User: The target is a helix-turn-helix protein from Pontibacter.

Target sequence: MIFVIVSSCSVVKQREELLKALGIKIKEARIAKGLSHVQLASEADIAVSQVWRIETGKVNVTVVTLYAIADALDVSIYELLDSSRRGI

Starting nanobody, numbered sequentially: QVQLQESGGGSVQAGGSLRLSCVASGSTFGILAMDWYRQAPGKQRELVAGILRDGSTYYGDFVKGRFTISRDNAKNTVYLQMDSLKPEDTAVYYCAATRERSTDRDMDYWGHGTQVTVSS

Here is the predicted structure of the unmutated complex.
């Protein structure tokens, strides 16, 4: 009999991969729109360090902040999330 | 509440070095993301460097490897080592802090600033 053991390490790894994929997607969309980190931060009304942290995948972004970023990038929130989920 | 106090500013000639310190008092330092910002006369405040609780760092584009941020959680202190200083680095440097899980628009806490002046 094979036991499937769900560990906190496995759950943590999935979150890290999701946030990393999301950060990459946001960075790609920002570069495609020709925005600097400062410009995206201004458009989304967040601190510039938050843009850097979100793009690195080190921060669990809130839904409200993610919507503000998507609006600033002129992309659908689903475009940002759909691709990030595929890496799980 | 968290209070932030910068020190280590001053005057130096171009090519010189300075080390800034920011001591945090009050609430728990270890849950804070710590940033350095600067503001020169007539310019907007800009990110210099930041450091997360886990030691991950990020730098403003203009830094180009000249500055290094570090933290000492036992001393509730963040440092900014500034090497190869240029006259363009002349500004008031501010320490700032926020909760690491916050992605909102505000830095929760700011220091009073320390002047850095770089002579040609």
């Amino acid at each position: 009999m094979i036991f499937v053991i769900v560990s906190s390490c496995s759950v943590v790894k999935q979150r890290e991969e999701l946030l990393k994929a999301l950060g990459i997607k946001i960075k790609e969309a920002r570069i495609a729109k020709g925005l600097s980190h400062v410009q995206l931060a201004s458009e989304a009304d967040i601190a510039v360090s938050q843009v850097w942290r979100i793009e690195t995948g080190k921060v669990n972004v809130t839904v409200v902040t993610l919507y503000a970023i998507a609006d600033a990038l002129d992309v659908s929130i689903y475009e940002l999330l759909d691709s990030s989920r595929r890496g799980i | 509440q968290v209070q932030l106090q910068e020190s280590g500013g001053g005057s130096v000639q171009a090519g010189g070095s300075l080390r800034l310190s920011c001591v945090a008092s009050g609430s728990t330092f270890g849950i804070l993301a710590m940033d350095w910002y600067r503001q020169a006369p007539g310019k907007q405040r800009e990110l210099v460097a930041g450091i997360l609780r886990d030691g991950s760092t990020y730098y403003g584009d203009f830094v180009k490897g000249r500055f290094t941020i570090s933290r000492d959680n036992a001393k509730n202190t963040v440092y900014l080592q500034m090497d190869s200083l240029k006259p363009e680095d002349t500004a008031v440097y501010y320490c700032a802090a926020t909760r690491e899980r916050s992605t909102d628009r505000d830095m929760d806490y700011w220091g009073h600033g320390t002047q850095v002046t770089v002579s040609s």

All structures and binding outcomes here come from computational prediction, not measurement.

What does D54Y/S102H do to the nanobody?

Reply: This mutant is inferior to the starting design by the score. It puts aromatic rings in CDR2 and CDR3, but neither design is placed reliably on the target, so contacts cannot explain the drop.

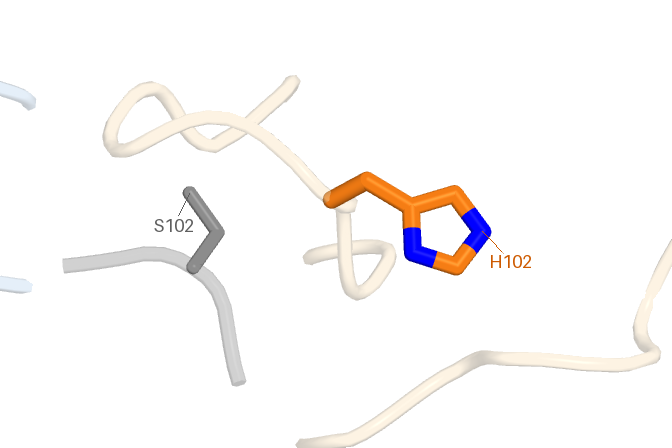
S102H, with the old binder overlaid on the new pose and no target residue near enough to draw; close-ups show old side chains gray, new ones orange and target residues blue. Here and below, any dashes link polar atoms that lie close in one sampled model; the text goes by what most predictions agree on, which may be fewer bonds.

User: What about Y58F/S102G?

Reply: Predicted affinity is essentially unchanged, so the starting design remains the running best. F58 in CDR2, lacking tyrosine's hydroxyl, rests against the target's S49, W52 and R53, while G102 makes no consistent contact.

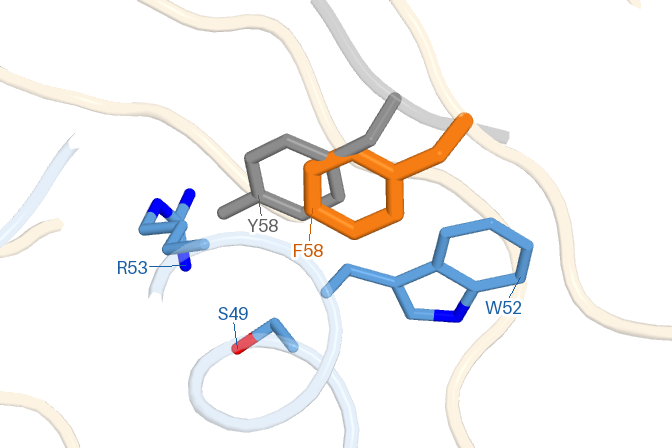
Y58F with target residues S49, W52 and R53.

User: And Y58F/R101G?

Reply: Again the score is about level, and neither substitution is kept. F58 lies against the target's S49 and W52, and G101 in CDR3 only grazes target V59. The ring finds a similar patch, without an overall gain.

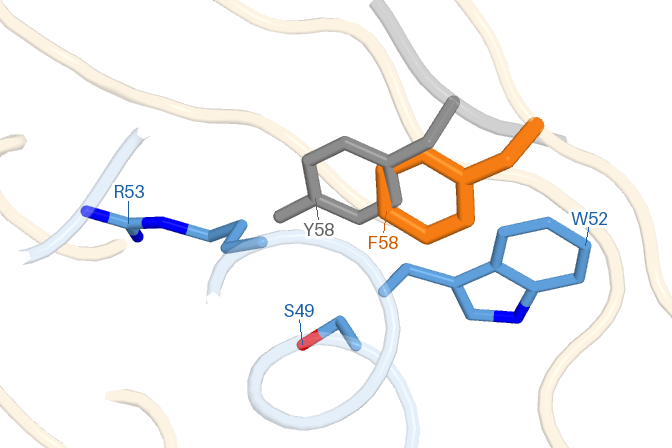
Y58F beside the target's S49, W52 and R53.

User: How does L52F/R105I fare?

Reply: It makes little difference to predicted binding, and the starting design stays. F52 in CDR2 leans on the target's R53 and K58, whose long carbon stems can accommodate a ring. I105 in CDR3 has no stable partner.

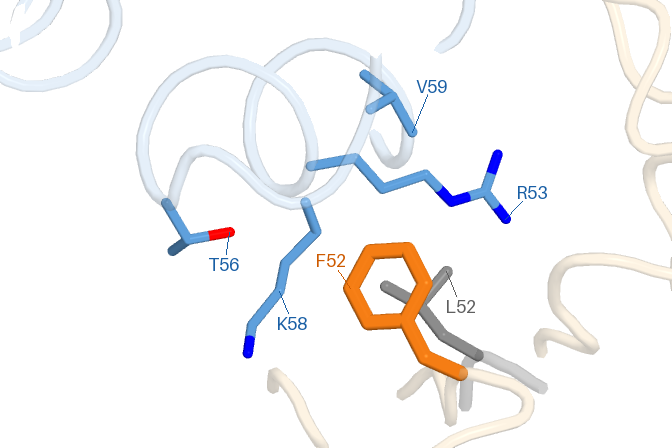
L52F with target residues R53, T56, K58 and V59.

User: What happens with Y59H/R105D?

Reply: This mutant is superior by the score and becomes the running best. H59 in CDR2 just brushes the target's W52, and D105, which reverses a CDR3 charge, makes no lasting contact. Those contacts don't explain the gain, and neither substitution can be credited alone. The nanobody now has a defined pose, with its Y58 against target W52 and R53.

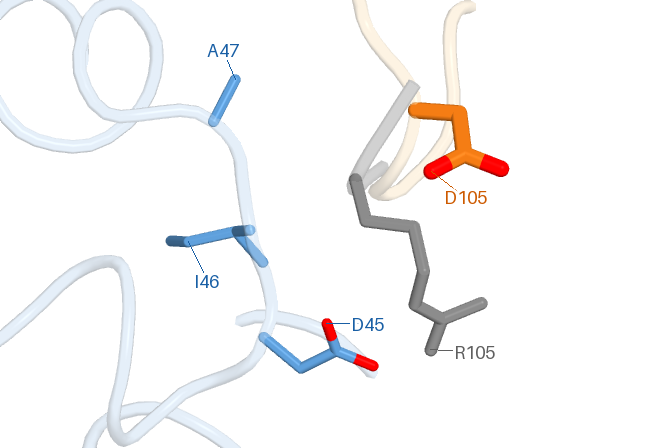
R105D with target residues D45, I46 and A47.

User: What does A33L/Y58R do on that background?

Reply: Predicted affinity is far lower, and the pose becomes uncertain. In the running best, A33 in CDR1 sits against the target's R53, while Y58 lies on W52 and R53 and hydrogen-bonds to the latter. Leucine may crowd that arginine, and R58 would replace a ring with a positive charge beside it. Either could be responsible.

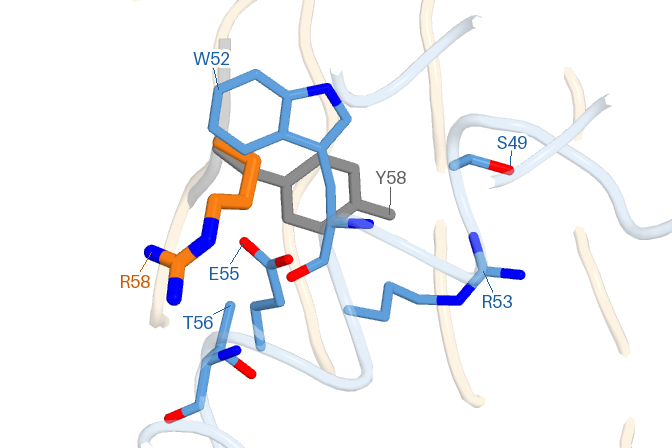
Y58R overlaid on the earlier pose, with target residues S49, W52, R53, E55 and T56.

User: And T98I/T103P?

Reply: The pair is predicted to impair binding severely, leaving no dependable pose. Both CDR3 threonines have only glancing contacts in the running best, T98 with target R53 and T103 with target Q50. Isoleucine adds bulk and proline restricts the backbone, but such light contacts don't reveal which matters.

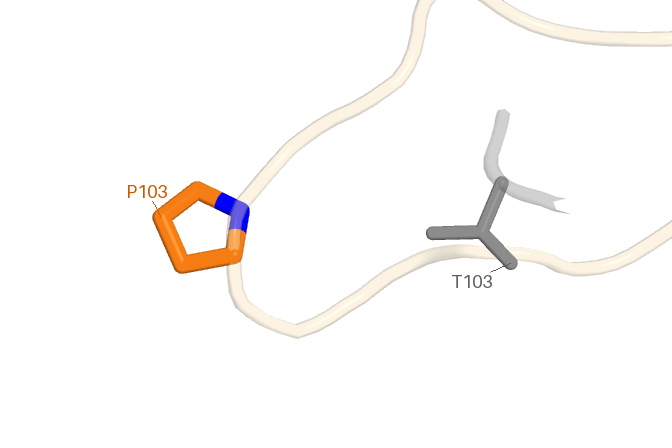
T103P overlaid on the earlier pose, with no target residue near enough to draw.

User: What is the result for L32M/L52K?

Reply: It is far inferior by the score, and the model no longer settles on a placement. L32 in CDR1 normally meets the target's V59, and L52 nestles among target R53, K58 and V59. Methionine stays hydrophobic, whereas lysine brings a positive charge between positive neighbours. That makes L52K the likelier cause, though it isn't tested alone.

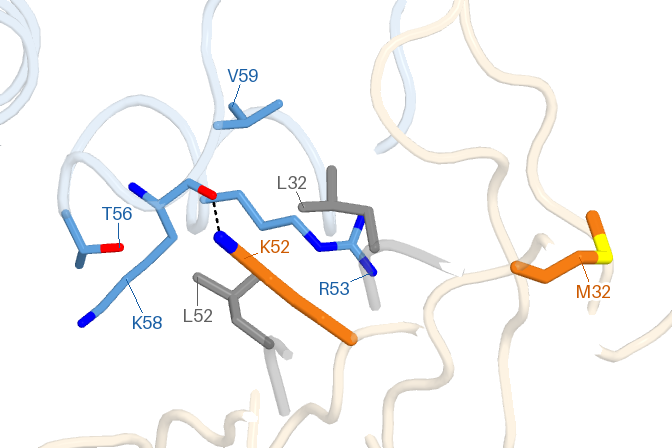
L52K and L32M with target residues R53, T56, K58 and V59.

User: How about S56T/T103P?

Reply: Predicted affinity is higher, and both substitutions join the running best. The nanobody's S56, in CDR2, only skims target K58. With its extra methyl group, threonine fits against the target's T56 and K58 and hydrogen-bonds to K58. P103 has no consistent contact here.

The closer CDR2 fit may explain the gain, although it isn't isolated. Since proline is tolerated here, T98I becomes the stronger suspect in the T98I/T103P mutant.

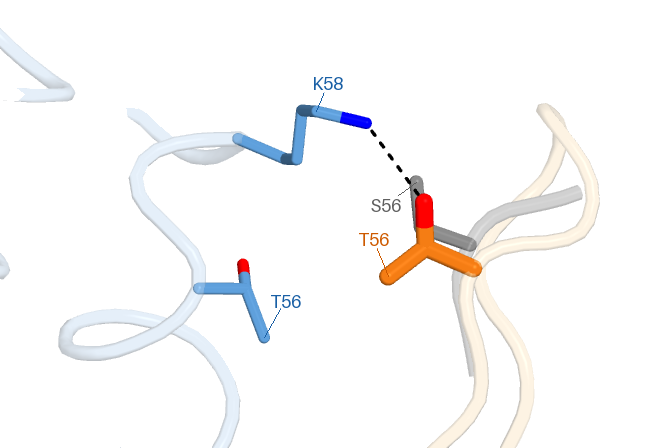
S56T with the target's T56 and K58.

User: What does Y58N/D105V give?

Reply: A much lower predicted affinity. N58 still reaches the target's W52 but loses tyrosine's packing and hydrogen bond with R53. V105 lightly touches target D45, I46 and A47, where D105 just reaches A47.

Other contacts shift too. The nanobody's L47 leaves W52, its L52 gains W52 but loses V59, and its T56 parts from target T56. Asparagine may be too small to support this patch, though D105V could contribute.

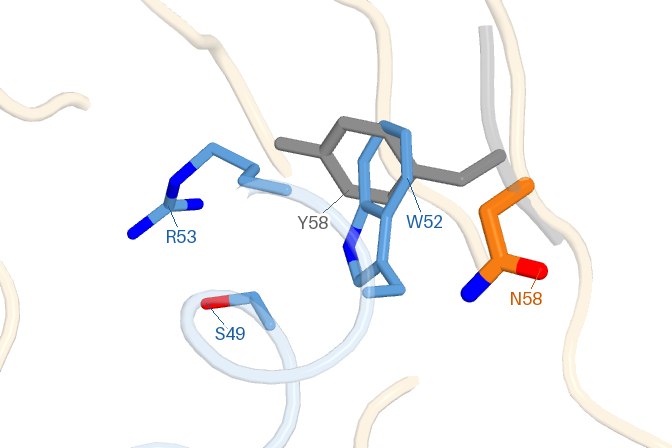
Y58N with target residues S49, W52 and R53.

User: And Y58D/D104H?

Reply: By the score it is far inferior, with no reliable pose. In the running best, D104 in CDR3 sits against the target's I46 and T65, hydrogen-bonds to Q50 and T65, and forms a backbone-to-backbone hydrogen bond with A47. Histidine probably fits that polar site poorly. D58 could in principle pair with target R53, but it gives up the ring that covers W52.

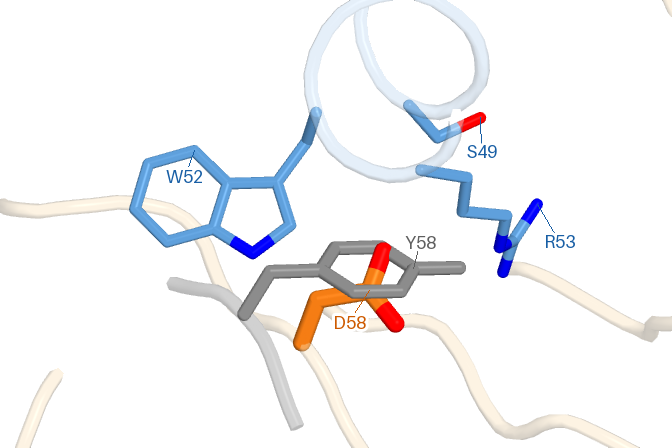
Y58D with target residues S49, W52 and R53.

User: What about Y58R/D105E?

Reply: This mutant is predicted to impair binding greatly, and its placement is uncertain. D105E keeps the charge at a position that only grazes target A47, so suspicion falls on losing Y58's contacts with target W52 and R53. Arginine, asparagine and aspartate at 58 all accompany large drops, which suggests a need for the ring, although each comes with another substitution.

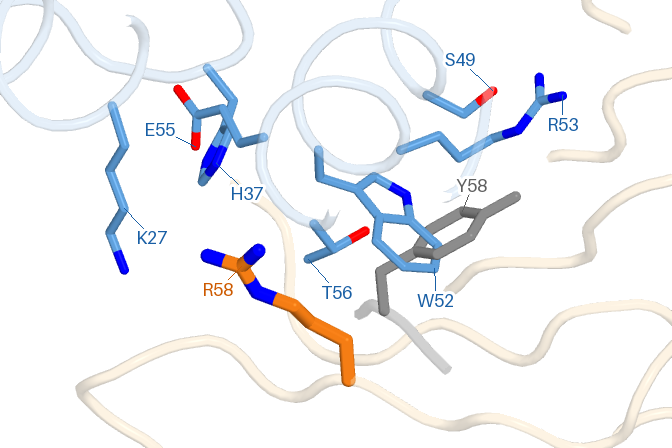
Y58R with target residues K27, H37, S49, W52, R53, E55 and T56.

User: How does L32R/D104E compare?

Reply: Predicted affinity falls far below the running best, and no clear pose emerges. R32 puts a charge where leucine meets the target's hydrophobic V59. E104 keeps aspartate's charge but is one carbon longer, which may misalign the hydrogen bonds to target Q50 and T65. The two effects can't be separated.

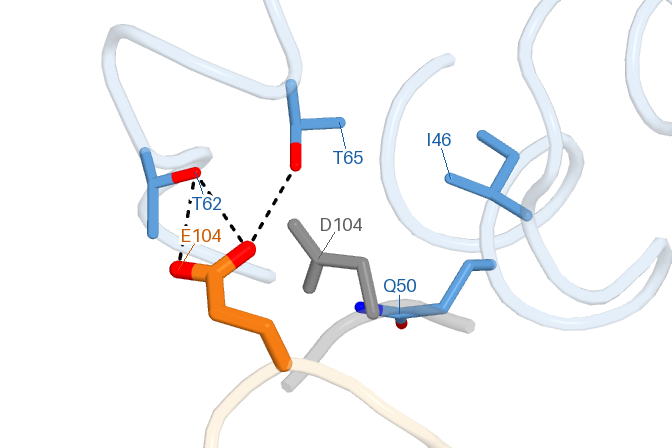
D104E with target residues I46, Q50, T62 and T65.

User: What does R101G/M107P do?

Reply: It is predicted to improve binding and becomes the running best. Neither R101 nor G101 holds a target contact, and P107 drops M107's faint contacts with target S49 and R53. The nanobody also loses L32's contact with V59 and a hydrogen bond from its D35 to S49.

These losses don't explain the gain. Glycine and proline may favor a better CDR3 shape, since P103 now lies against target Q50 and its backbone hydrogen-bonds to R53. R101G brought no gain alongside Y58F, so its share is unclear.

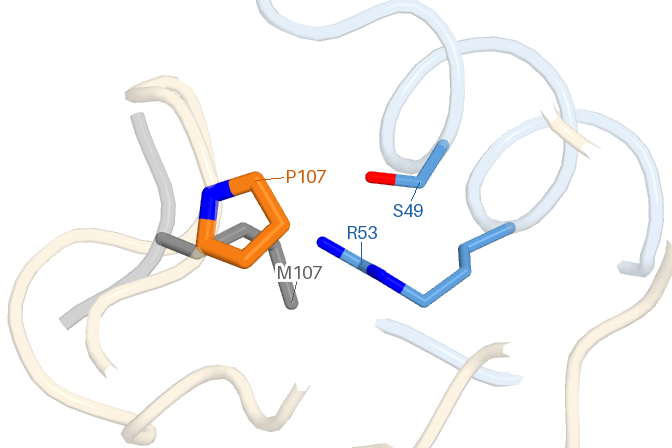
M107P with target residues S49 and R53.

User: And A33I/P103A?

Reply: The mutant is far inferior by the score. I33 contacts the target's R53, as alanine does, but A103 only brushes Q50 and lacks proline's backbone hydrogen bond to R53. Neighbouring D104 loses its contact with target I46 and its backbone bond with A47.

The nanobody's D54 gains a salt bridge to target K58, and its T56 a hydrogen bond to the same lysine, but these evidently don't compensate. Proline may hold the loop in position for D104, though the bulkier I33 could also disturb it.

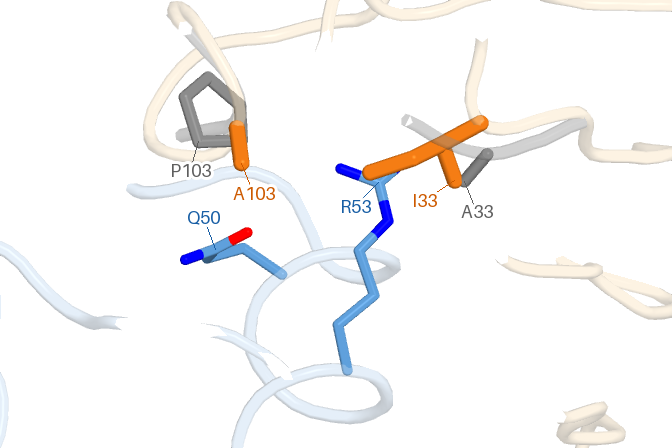
P103A and A33I with target residues Q50 and R53.

User: What happens with D35N/T56R?

Reply: Predicted affinity is much lower, and the pose is no longer dependable. D35 in CDR1 forms a salt bridge with the target's R53, which neutral asparagine cannot do. The nanobody's T56 fits against target T56 and K58, where arginine would add length and a like charge beside the lysine. Either change could account for the loss.

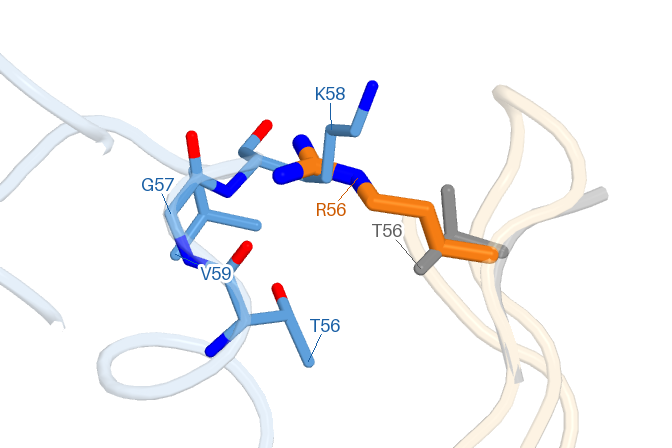
T56R overlaid on the earlier pose, with target residues T56, G57, K58 and V59.

User: Which design is best overall, and what does this target want from a binder?

Reply: The best carries S56T/Y59H/R101G/T103P/R105D/M107P. It is far superior to the starting design by the score, and its interface is predicted with confidence.

Final sequence: QVQLQESGGGSVQAGGSLRLSCVASGSTFGILAMDWYRQAPGKQRELVAGILRDGTTYHGDFVKGRFTISRDNAKNTVYLQMDSLKPEDTAVYYCAATREGSPDDDPDYWGHGTQVTVSS

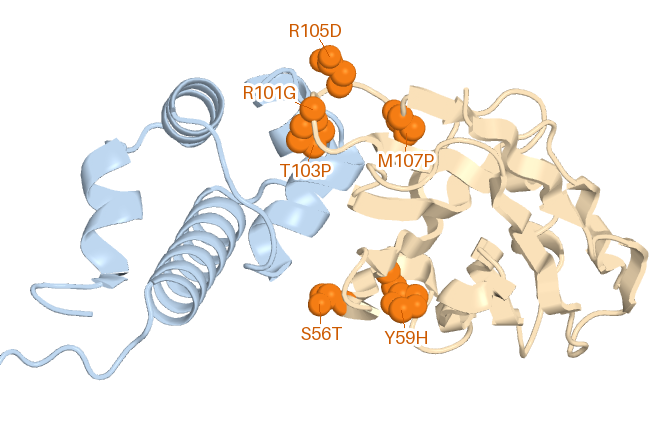
The final complex, with the target pale blue, the binder pale orange and side chains that differ from the start as orange spheres.

The predictions favor a binder that surrounds the target's R53. The nanobody does so with a small A33, an acidic D35 for the salt bridge, compact T98, the backbone of P103 and an aromatic Y58, which hydrogen-bonds to R53 and also covers target W52 and T56.

Beside this, hydrophobic L52 spans target R53, K58 and V59, and the nanobody's short T56 meets target T56 and K58. From the framework, Y37 hydrogen-bonds to target S49, and L47 rests on S49 and W52. In CDR3, the predictions favor proline at 103 against target Q50, followed by a short aspartate at 104 that engages I46, A47, Q50 and T65. The substitutions at 59, 101, 105 and 107 accompany gains despite making little direct contact.

Because substitutions come in pairs, the cautions are inferences. The predictions argue against positive charges at nanobody positions 32, 52, 56 and 58, extra bulk at 33 or 98, removing the ring at 58 or the charge at 35, and replacing P103 or D104.